The target is type III pantothenate kinase from Dechloromonas aromatica: MIVCLDSGNTRIKWGVHDGVKWLAQGAVAHAEVGALSRLVAEWPLPEKVMLANVAGVEAGSRIREQLAAWAPVFHEVRPELRRCGVTNLYKSPERLGVDRWCALLGARSLVDSATVVVMAGTATTIDTLDADGNFLGGVIMPGIGLMLRSLAHGTAALPFADGEYATYPRCTDDAIVTGVIDAQAGAIERIFSRLDDPAASCLLSGGYAEQIAVHLVVRHRLADNLPLEGLRHLALKS

The starting design is a 75-residue minibinder: VEKFDVEELLNDPNFTWDDVFALDAQADELWAEYQRLRAESDGDDPEVNAAAERLGDQDYDAEFLFFVFQFRLED

Predicted complex (target, then binder):
Amino acid sequence: MIVCLDSGNTRIKWGVHDGVKWLAQGAVAHAEVGALSRLVAEWPLPEKVMLANVAGVEAGSRIREQLAAWAPVFHEVRPELRRCGVTNLYKSPERLGVDRWCALLGARSLVDSATVVVMAGTATTIDTLDADGNFLGGVIMPGIGLMLRSLAHGTAALPFADGEYATYPRCTDDAIVTGVIDAQAGAIERIFSRLDDPAASCLLSGGYAEQIAVHLVVRHRLADNLPLEGLRHLALKS
Amino acid sequence: VEKFDVEELLNDPNFTWDDVFALDAQADELWAEYQRLRAESDGDDPEVNAAAERLGDQDYDAEFLFFVFQFRLED
Repeated sequence: MIVCLDSGNTRIKWGVHDGVKWLAQGAVAHAEVGALSRLVAEWPLPEKVMLANVAGVEAGSRIREQLAAWAPVFHEVRPELRRCGVTNLYKSPERLGVDRWCALLGARSLVDSATVVVMAGTATTIDTLDADGNFLGGVIMPGIGLMLRSLAHGTAALPFADGEYATYPRCTDDAIVTGVIDAQAGAIERIFSRLDDPAASCLLSGGYAEQIAVHLVVRHRLADNLPLEGLRHLALKS
Repeated sequence: VEKFDVEELLNDPNFTWDDVFALDAQADELWAEYQRLRAESDGDDPEVNAAAERLGDQDYDAEFLFFVFQFRLED
């Protein structure tokens, strides 16, 4: 079995995988990193422990401390030039966020055609994989939450209280919510239209993925946690 | 009352992910306080408006710092 950890901005998401399926998954806040020691108590020594960490060196060190019994099989993932059929064409491949790298690996493990990979969280990232597995590049934009908050900054009103999506919004709250969602979905569809591939699809993950997906007119699929799928794929293929 | 300057914090080598986590936790507390005050009020209540302003400023700043740290502090 293997253990995968995705240490993101706000939470550490983890999964235990037997090579066929996820046996368990969970998440802990960074402030509650001590709860990860339960994995060592509840599970036997894994064949590998895979970590992708975007939350800084101190967060990584705390995770390693909680999993110290598994140190001999612990692997911290870094972005690479090429792995698992994905070629990283970023100018400096090592500067790609490891969460985006793992999401590309996860997407390739789930879909073998051209794919627009969307991670919808604090930021929305829209990364393009071609049919040959080349990461052609991507974009970074504020996510839904940050866009809404930016409009409410310094005011007495919260940005998304009671606003609803509408084709032609006719009040301020609906206009804001609709504009934010259309900026997200519109950017995705614009980037999708650059692929000249009838088999292309869009794969969305992250906390805001469902809110965007209901407004997409391109072929799409939700994925629960693309970085964990990437970590699993990397560990099993090694 | 705003106690921090986002640009100053981004240039502070002592400001870390742990500080961002603490700001985010404070935003959660402000959200709970705002919801409680709003539920006790009907309309244009100065106390609710003040709570909403504190929440909006803190919540935006925390999310913006998460966004910037994710992409400026990556290797």

The site on the target includes loop residues Asn9, Thr10, His30 and Ala55, strand residues Ala123, Thr125 and Ile140 to Pro142, and a helix bearing Leu146 and Arg149, followed by a loop through Phe160. Arg62, Arg95 and Arg100 add further positive charge. Nothing here was measured: all structures and effects on binding are computed predictions. Each step makes changes to the best binder so far, called the parent.

Is F21Q+D59Y favourable for binding the target? It is predicted to be neutral, faring as poorly as the starting design. An aromatic residue in binder helix 2 becomes polar and an acid in helix 3 becomes aromatic, but neither design can be placed reliably on the target, so there are no contacts to compare. The start remains the parent.

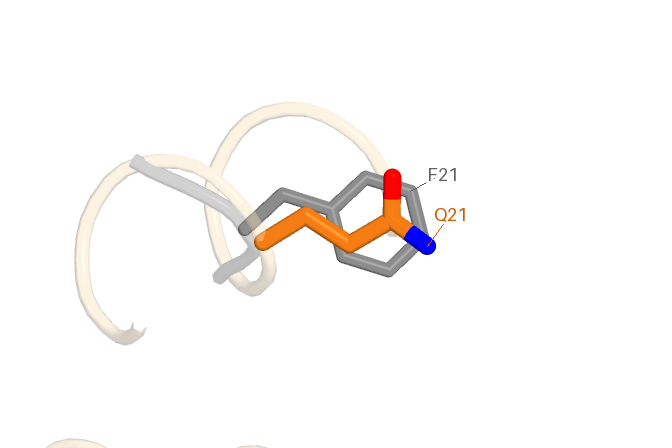
F21Q, with the old binder laid onto the new pose, the old side chain gray and the new one orange; target residues, blue in close-ups, are too distant to appear here. These views use one predicted model apiece and draw its polar contacts as dashes; the description keeps to bonds found in a majority of the models.

Suppose Y60S+Q70K is introduced: what happens to binding? Predicted binding stays put, as poor as before. Removing a ring and adding a positive charge along binder helix 3 still yields no trustworthy binding position, and both changes are dropped.

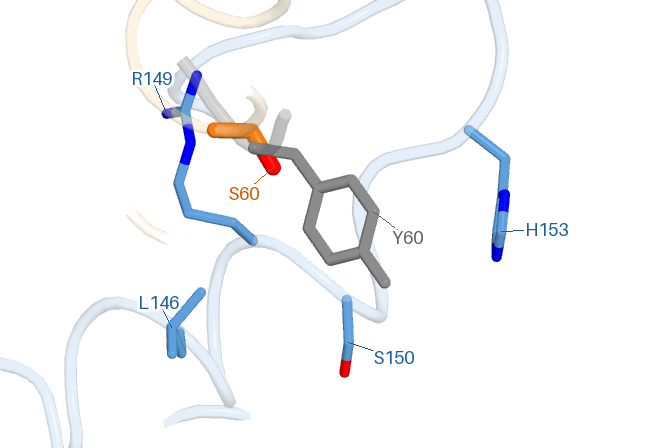
Y60S beside target Leu146, Arg149, Ser150 and His153.

What does G56Y+D59W+Y60W do to the strength of the complex? Nothing notable, according to the prediction. Large rings offer plenty of surface to bury, yet clustering them on binder helix 3 leaves the placement just as uncertain. The parent is kept.

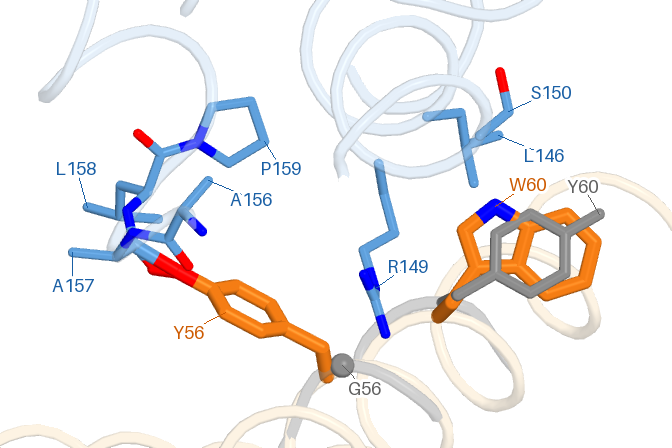
G56Y and Y60W with target Leu146, Arg149, Ser150 and Ala156 to Pro159.

Does the F21W+G56K variant gain or lose affinity compared with the parent? It gains predicted affinity and becomes the new parent. The binder now has a credible position. Its Trp21 lies against target His30 and Ala55 and hydrogen-bonds to the backbone of Asn9, which phenylalanine, lacking a ring NH, cannot do. Its Lys56, where glycine had no side chain, rests on target Ala152, Leu158 and Pro159 and hydrogen-bonds to the backbones of Thr155 and Ala156. Anchoring separate patches plausibly settles the binder, though neither change can be credited alone.

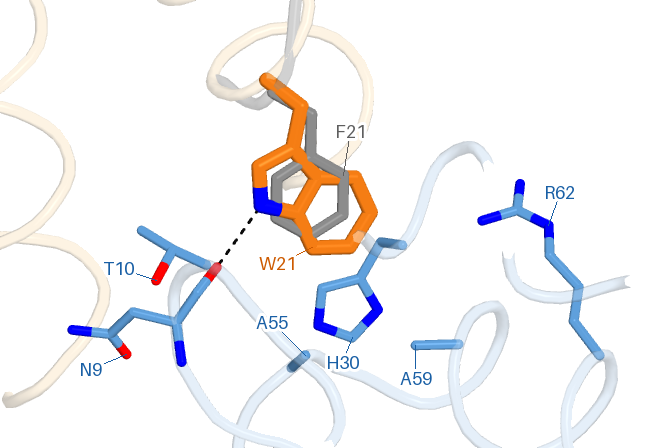
F21W among target Asn9, Thr10, His30, Ala55, Ala59 and Arg62.

What consequence does D18W+W31Y+F66S have for binding? Modelled binding becomes weaker, so the parent stays. Binder Asp18 forms a salt bridge with target Arg62, whereas tryptophan can only lean on that arginine. Binder Tyr31 preserves the contact with target Phe160, but Ser66 scarcely reaches the target, giving up the packing against Asn9 and Thr10. The lost charge pair is a plausible cause, although it is not tested separately.

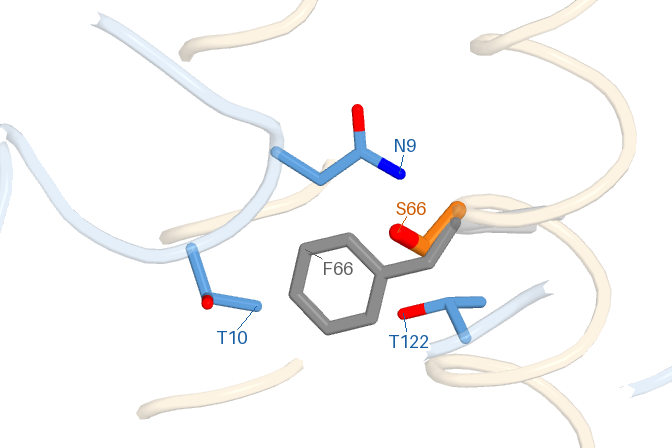
F66S near target Asn9, Thr10 and Thr122.

Is the W17M+Y60Q version a better binder than the parent? No, it is predicted to be poorer, and it is discarded. In the parent, Trp17 sits against target Asn9 and Ala55, while Tyr60 spreads over target Leu146, Arg149, Ser150 and His153. With flexible chains replacing both rings, the binder no longer has a reliable placement, suggesting that at least one ring is an important anchor.

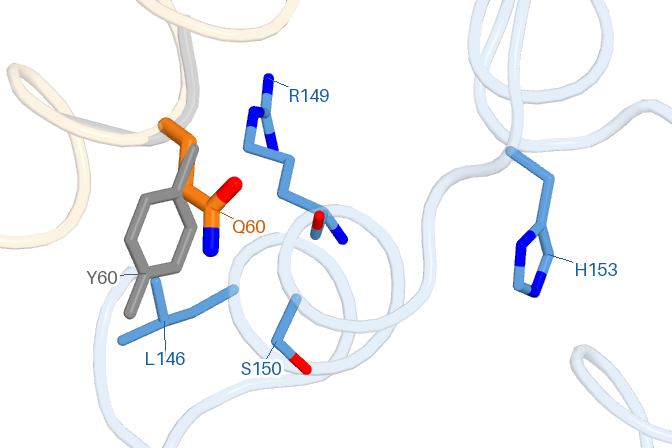
Y60Q beside target Leu146, Arg149, Ser150 and His153.

Would K56L+F66L+D75R be favourable for binding? It is computed to be neither favourable nor harmful, and the parent stands. Binder Leu56 still meets target Ala152 and Leu158 but cannot make lysine's hydrogen bonds. Binder Leu66 keeps only target Thr10, and position 75 loses its backbone hydrogen bond to target Arg95. New packing elsewhere, including binder Leu55 on target Leu158 and binder Phe67 on target Thr122, may offset these losses.

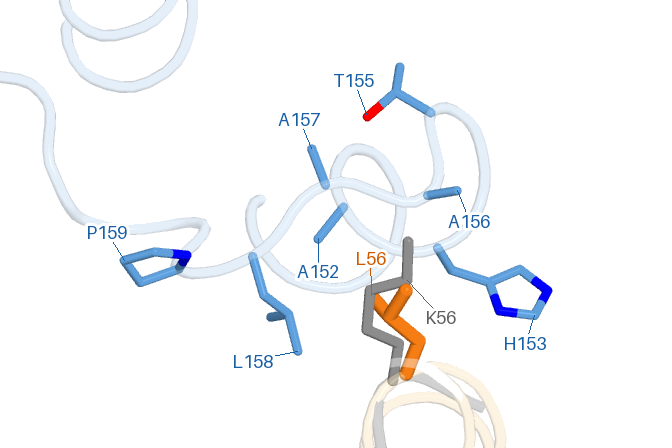
K56L with target Ala152, His153 and Thr155 to Pro159.

If R38K+L73G+D75Q is introduced, what happens to binding? Predicted binding increases, and this variant becomes the parent. The contacts do not readily explain why. Binder position 38 has no lasting contact before or after, Gly73 gives up a marginal touch on target Arg95, and Gln75 merely brushes that arginine where there was a backbone hydrogen bond. Elsewhere, binder Trp17 gains a hydrogen bond to the target backbone at Ala55, while Lys56 loses its bond to target Ala156.

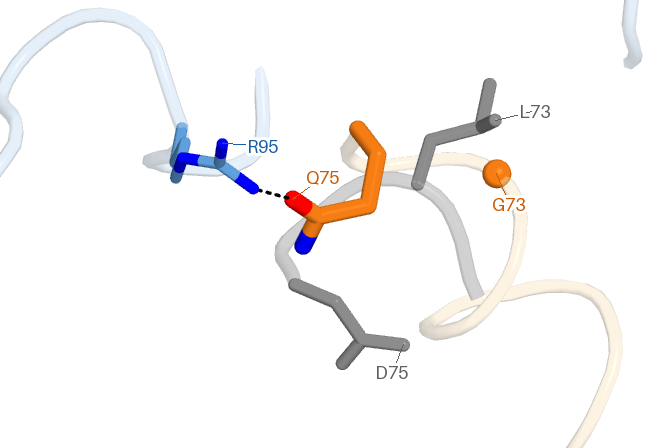
D75Q and L73G near target Arg95, with the old binder laid onto the new pose.

What does L55Y+F64L do to the strength of the complex? It strengthens the modelled complex, and both changes carry forward. Binder Leu55 has no steady partner in the parent, but Tyr55 reaches target Phe160, plausibly benefiting from ring-to-ring packing. The smaller Leu64 largely withdraws from target Leu146, while neighbouring binder Glu63 gains a salt bridge with target Arg149. Either new interaction could contribute.

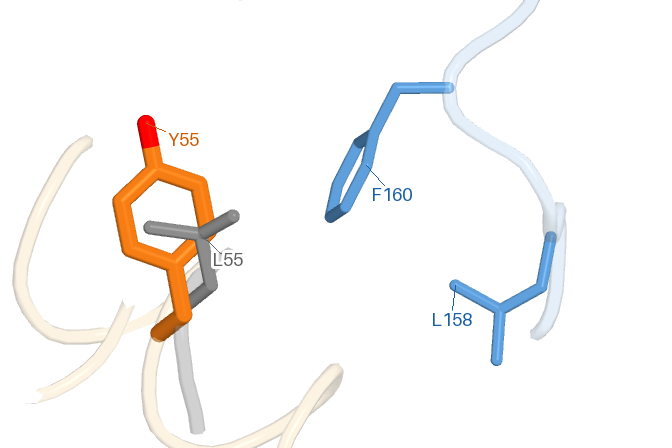
L55Y beside target Leu158 and Phe160.

Does Y55W+E74Q gain or lose affinity relative to the parent? Neither; predicted affinity is conserved, and the parent is retained. Binder Trp55 meets target Phe160 as tyrosine does, although binder Trp31 loses that contact. Binder Gln74 keeps the hydrogen bond to the backbone of target Gly97. Being uncharged, it gives up a salt bridge with target Arg100 but also escapes repulsion from target Asp99, effects that may cancel.

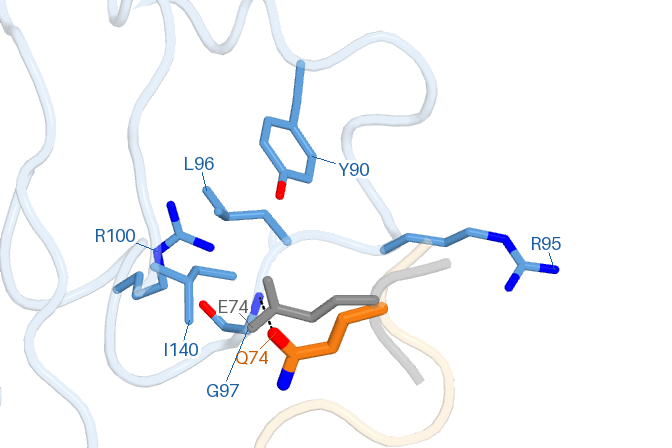
E74Q among target Tyr90, Arg95, Leu96, Gly97, Arg100 and Ile140.

What consequence does F71M+G73W have for binding? Essentially none is predicted, so neither change is kept. Binder Phe71 covers target Ala123, Thr125 and Ile140, whereas methionine retains only Ile140. Binder Trp73, for all its bulk, just grazes target Arg95. Farther away, binder Trp31 and Tyr34 leave target Phe160, but Trp31 finds target Pro159 and binder Glu53 engages target Thr155, perhaps compensating.

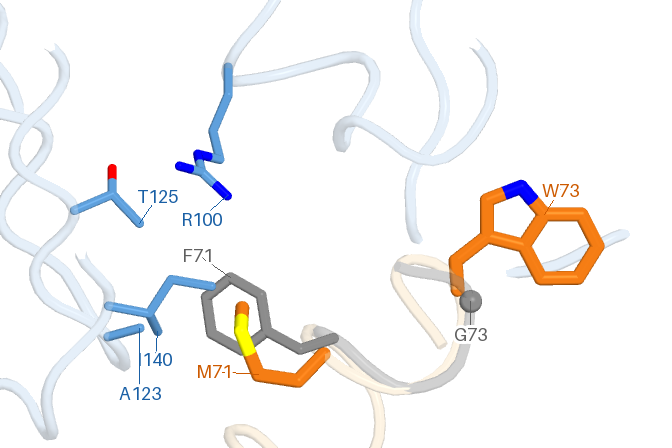
F71M and G73W with target Arg100, Ala123, Thr125 and Ile140.

Is the K56E+D57Q version a better binder than the parent? No, they are predicted to be on par, and the parent remains. Despite the reversed charge, binder Glu56 still hydrogen-bonds to the target loop's backbone, at Ala156 and Ala157 where lysine uses Ala152, Thr155 and Ala157. A backbone offers both donors and acceptors, which may explain this tolerance. Binder position 57 loses only a faint contact with target His153.

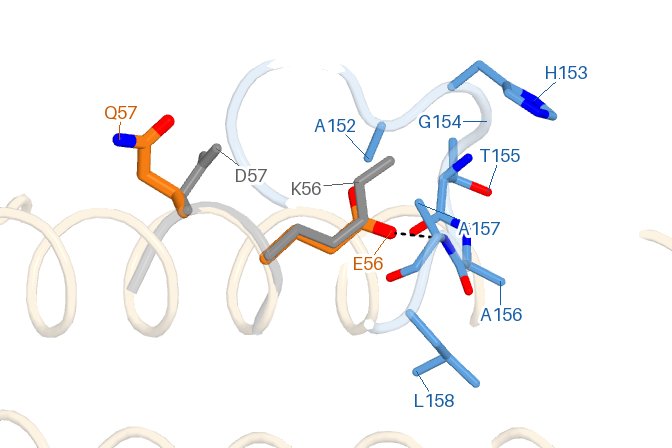
K56E and D57Q along target residues Ala152 to Leu158.

Is D59K+E63Y+G73E favourable for binding the target? No, it is predicted to be unfavourable and is set aside. The parent's Asp59 and Glu63 both form salt bridges with target Arg149. Lys59 and Tyr63 still lie against it, but neither pairs with its charge, and lysine brings a like charge close. Binder position 73 remains at the fringe of target Arg95. Lost charge complementarity is the likeliest explanation, apparently outweighing a new hydrogen bond from binder Tyr55 to target Arg149.

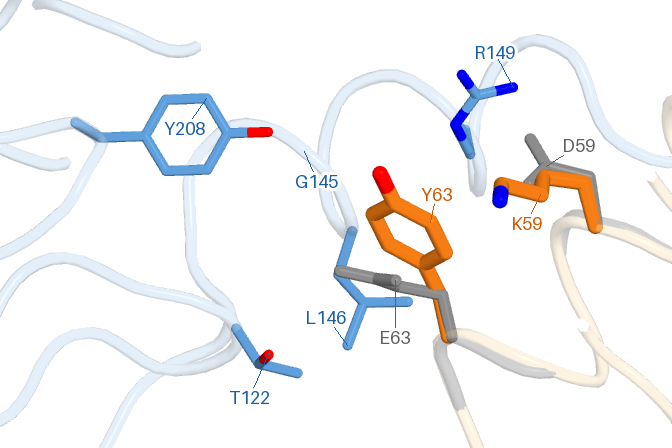
E63Y and D59K with target Thr122, Gly145, Leu146, Arg149 and Tyr208.

What happens to binding when L30A+E53Q+F66K is introduced? It is expected to increase, and the changes are kept. Binder position 30 has no steady target contact either way, Gln53 only skims the target around Thr155, and Lys66 exchanges phenylalanine's packing on target Asn9 and Thr10 for glancing contact. Binder Asp57 does settle against target His153, but the contacts leave the gain largely unexplained. Evidently position 66 can do without a ring.

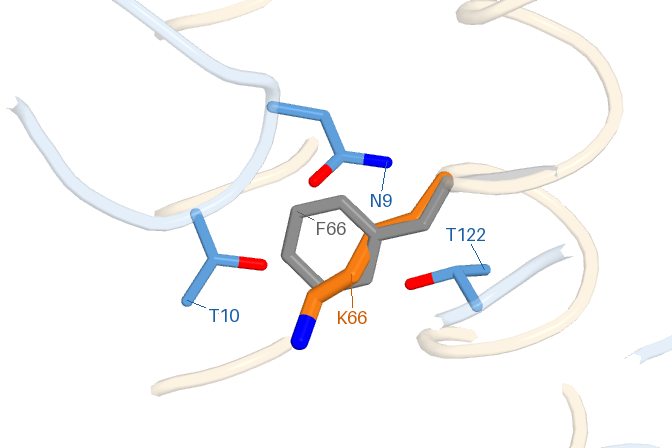
F66K near target Asn9, Thr10 and Thr122.

That variant is the best design overall: VEKFDVEELLNDPNFTWDDVWALDAQADEAWAEYQRLKAESDGDDPEVNAAAQRYKDQDYDAELLKFVFQFRGEQ

It carries F21W+L30A+R38K+E53Q+L55Y+G56K+F64L+F66K+L73G+D75Q. Its predicted binding is far better than that of the start, though confidence in the modelled interface is only moderate.

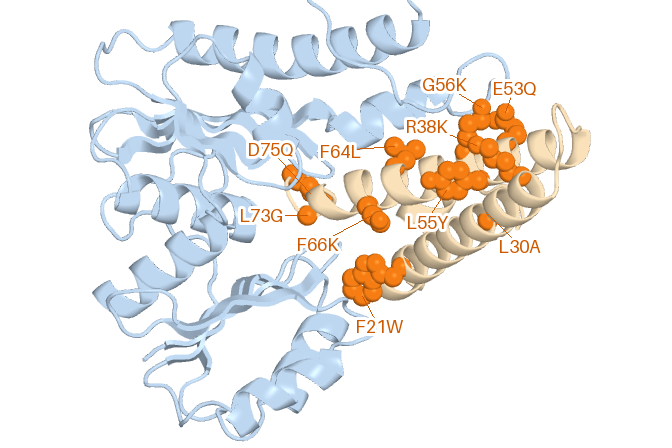
The whole final complex, with the target pale blue, the binder pale orange and side chains that differ from the start as orange spheres.

Against this target, the predictions favour aromatic anchors spread across two binder helices. Trp17 and Trp21 combine packing near target Asn9 and Ala55 with hydrogen bonds to the target backbone. Binder Trp31, Tyr34 and Tyr55 gather around target Phe160, binder Tyr60 covers the target surface from Leu146 to His153, and binder Phe67 and Phe71 lie on the target strands around Ala123 and Ile140.

They also favour binder acids facing target arginines: Asp18 at Arg62, and Asp59 and Glu63 at Arg149, although Glu63 only packs there in the final design. Binder Glu74 pairs with target Arg100, but its charge appears optional. Binder position 56 suits a side chain that reaches the target loop around Ala156, with lysine, leucine and glutamate all tolerated, while extra bulk at 73 shows no benefit. Since changes came in groups, the cautions are inferences too: avoid removing the acids that face target Arg62 and Arg149, and avoid stripping the rings from binder positions 17 and 60 together.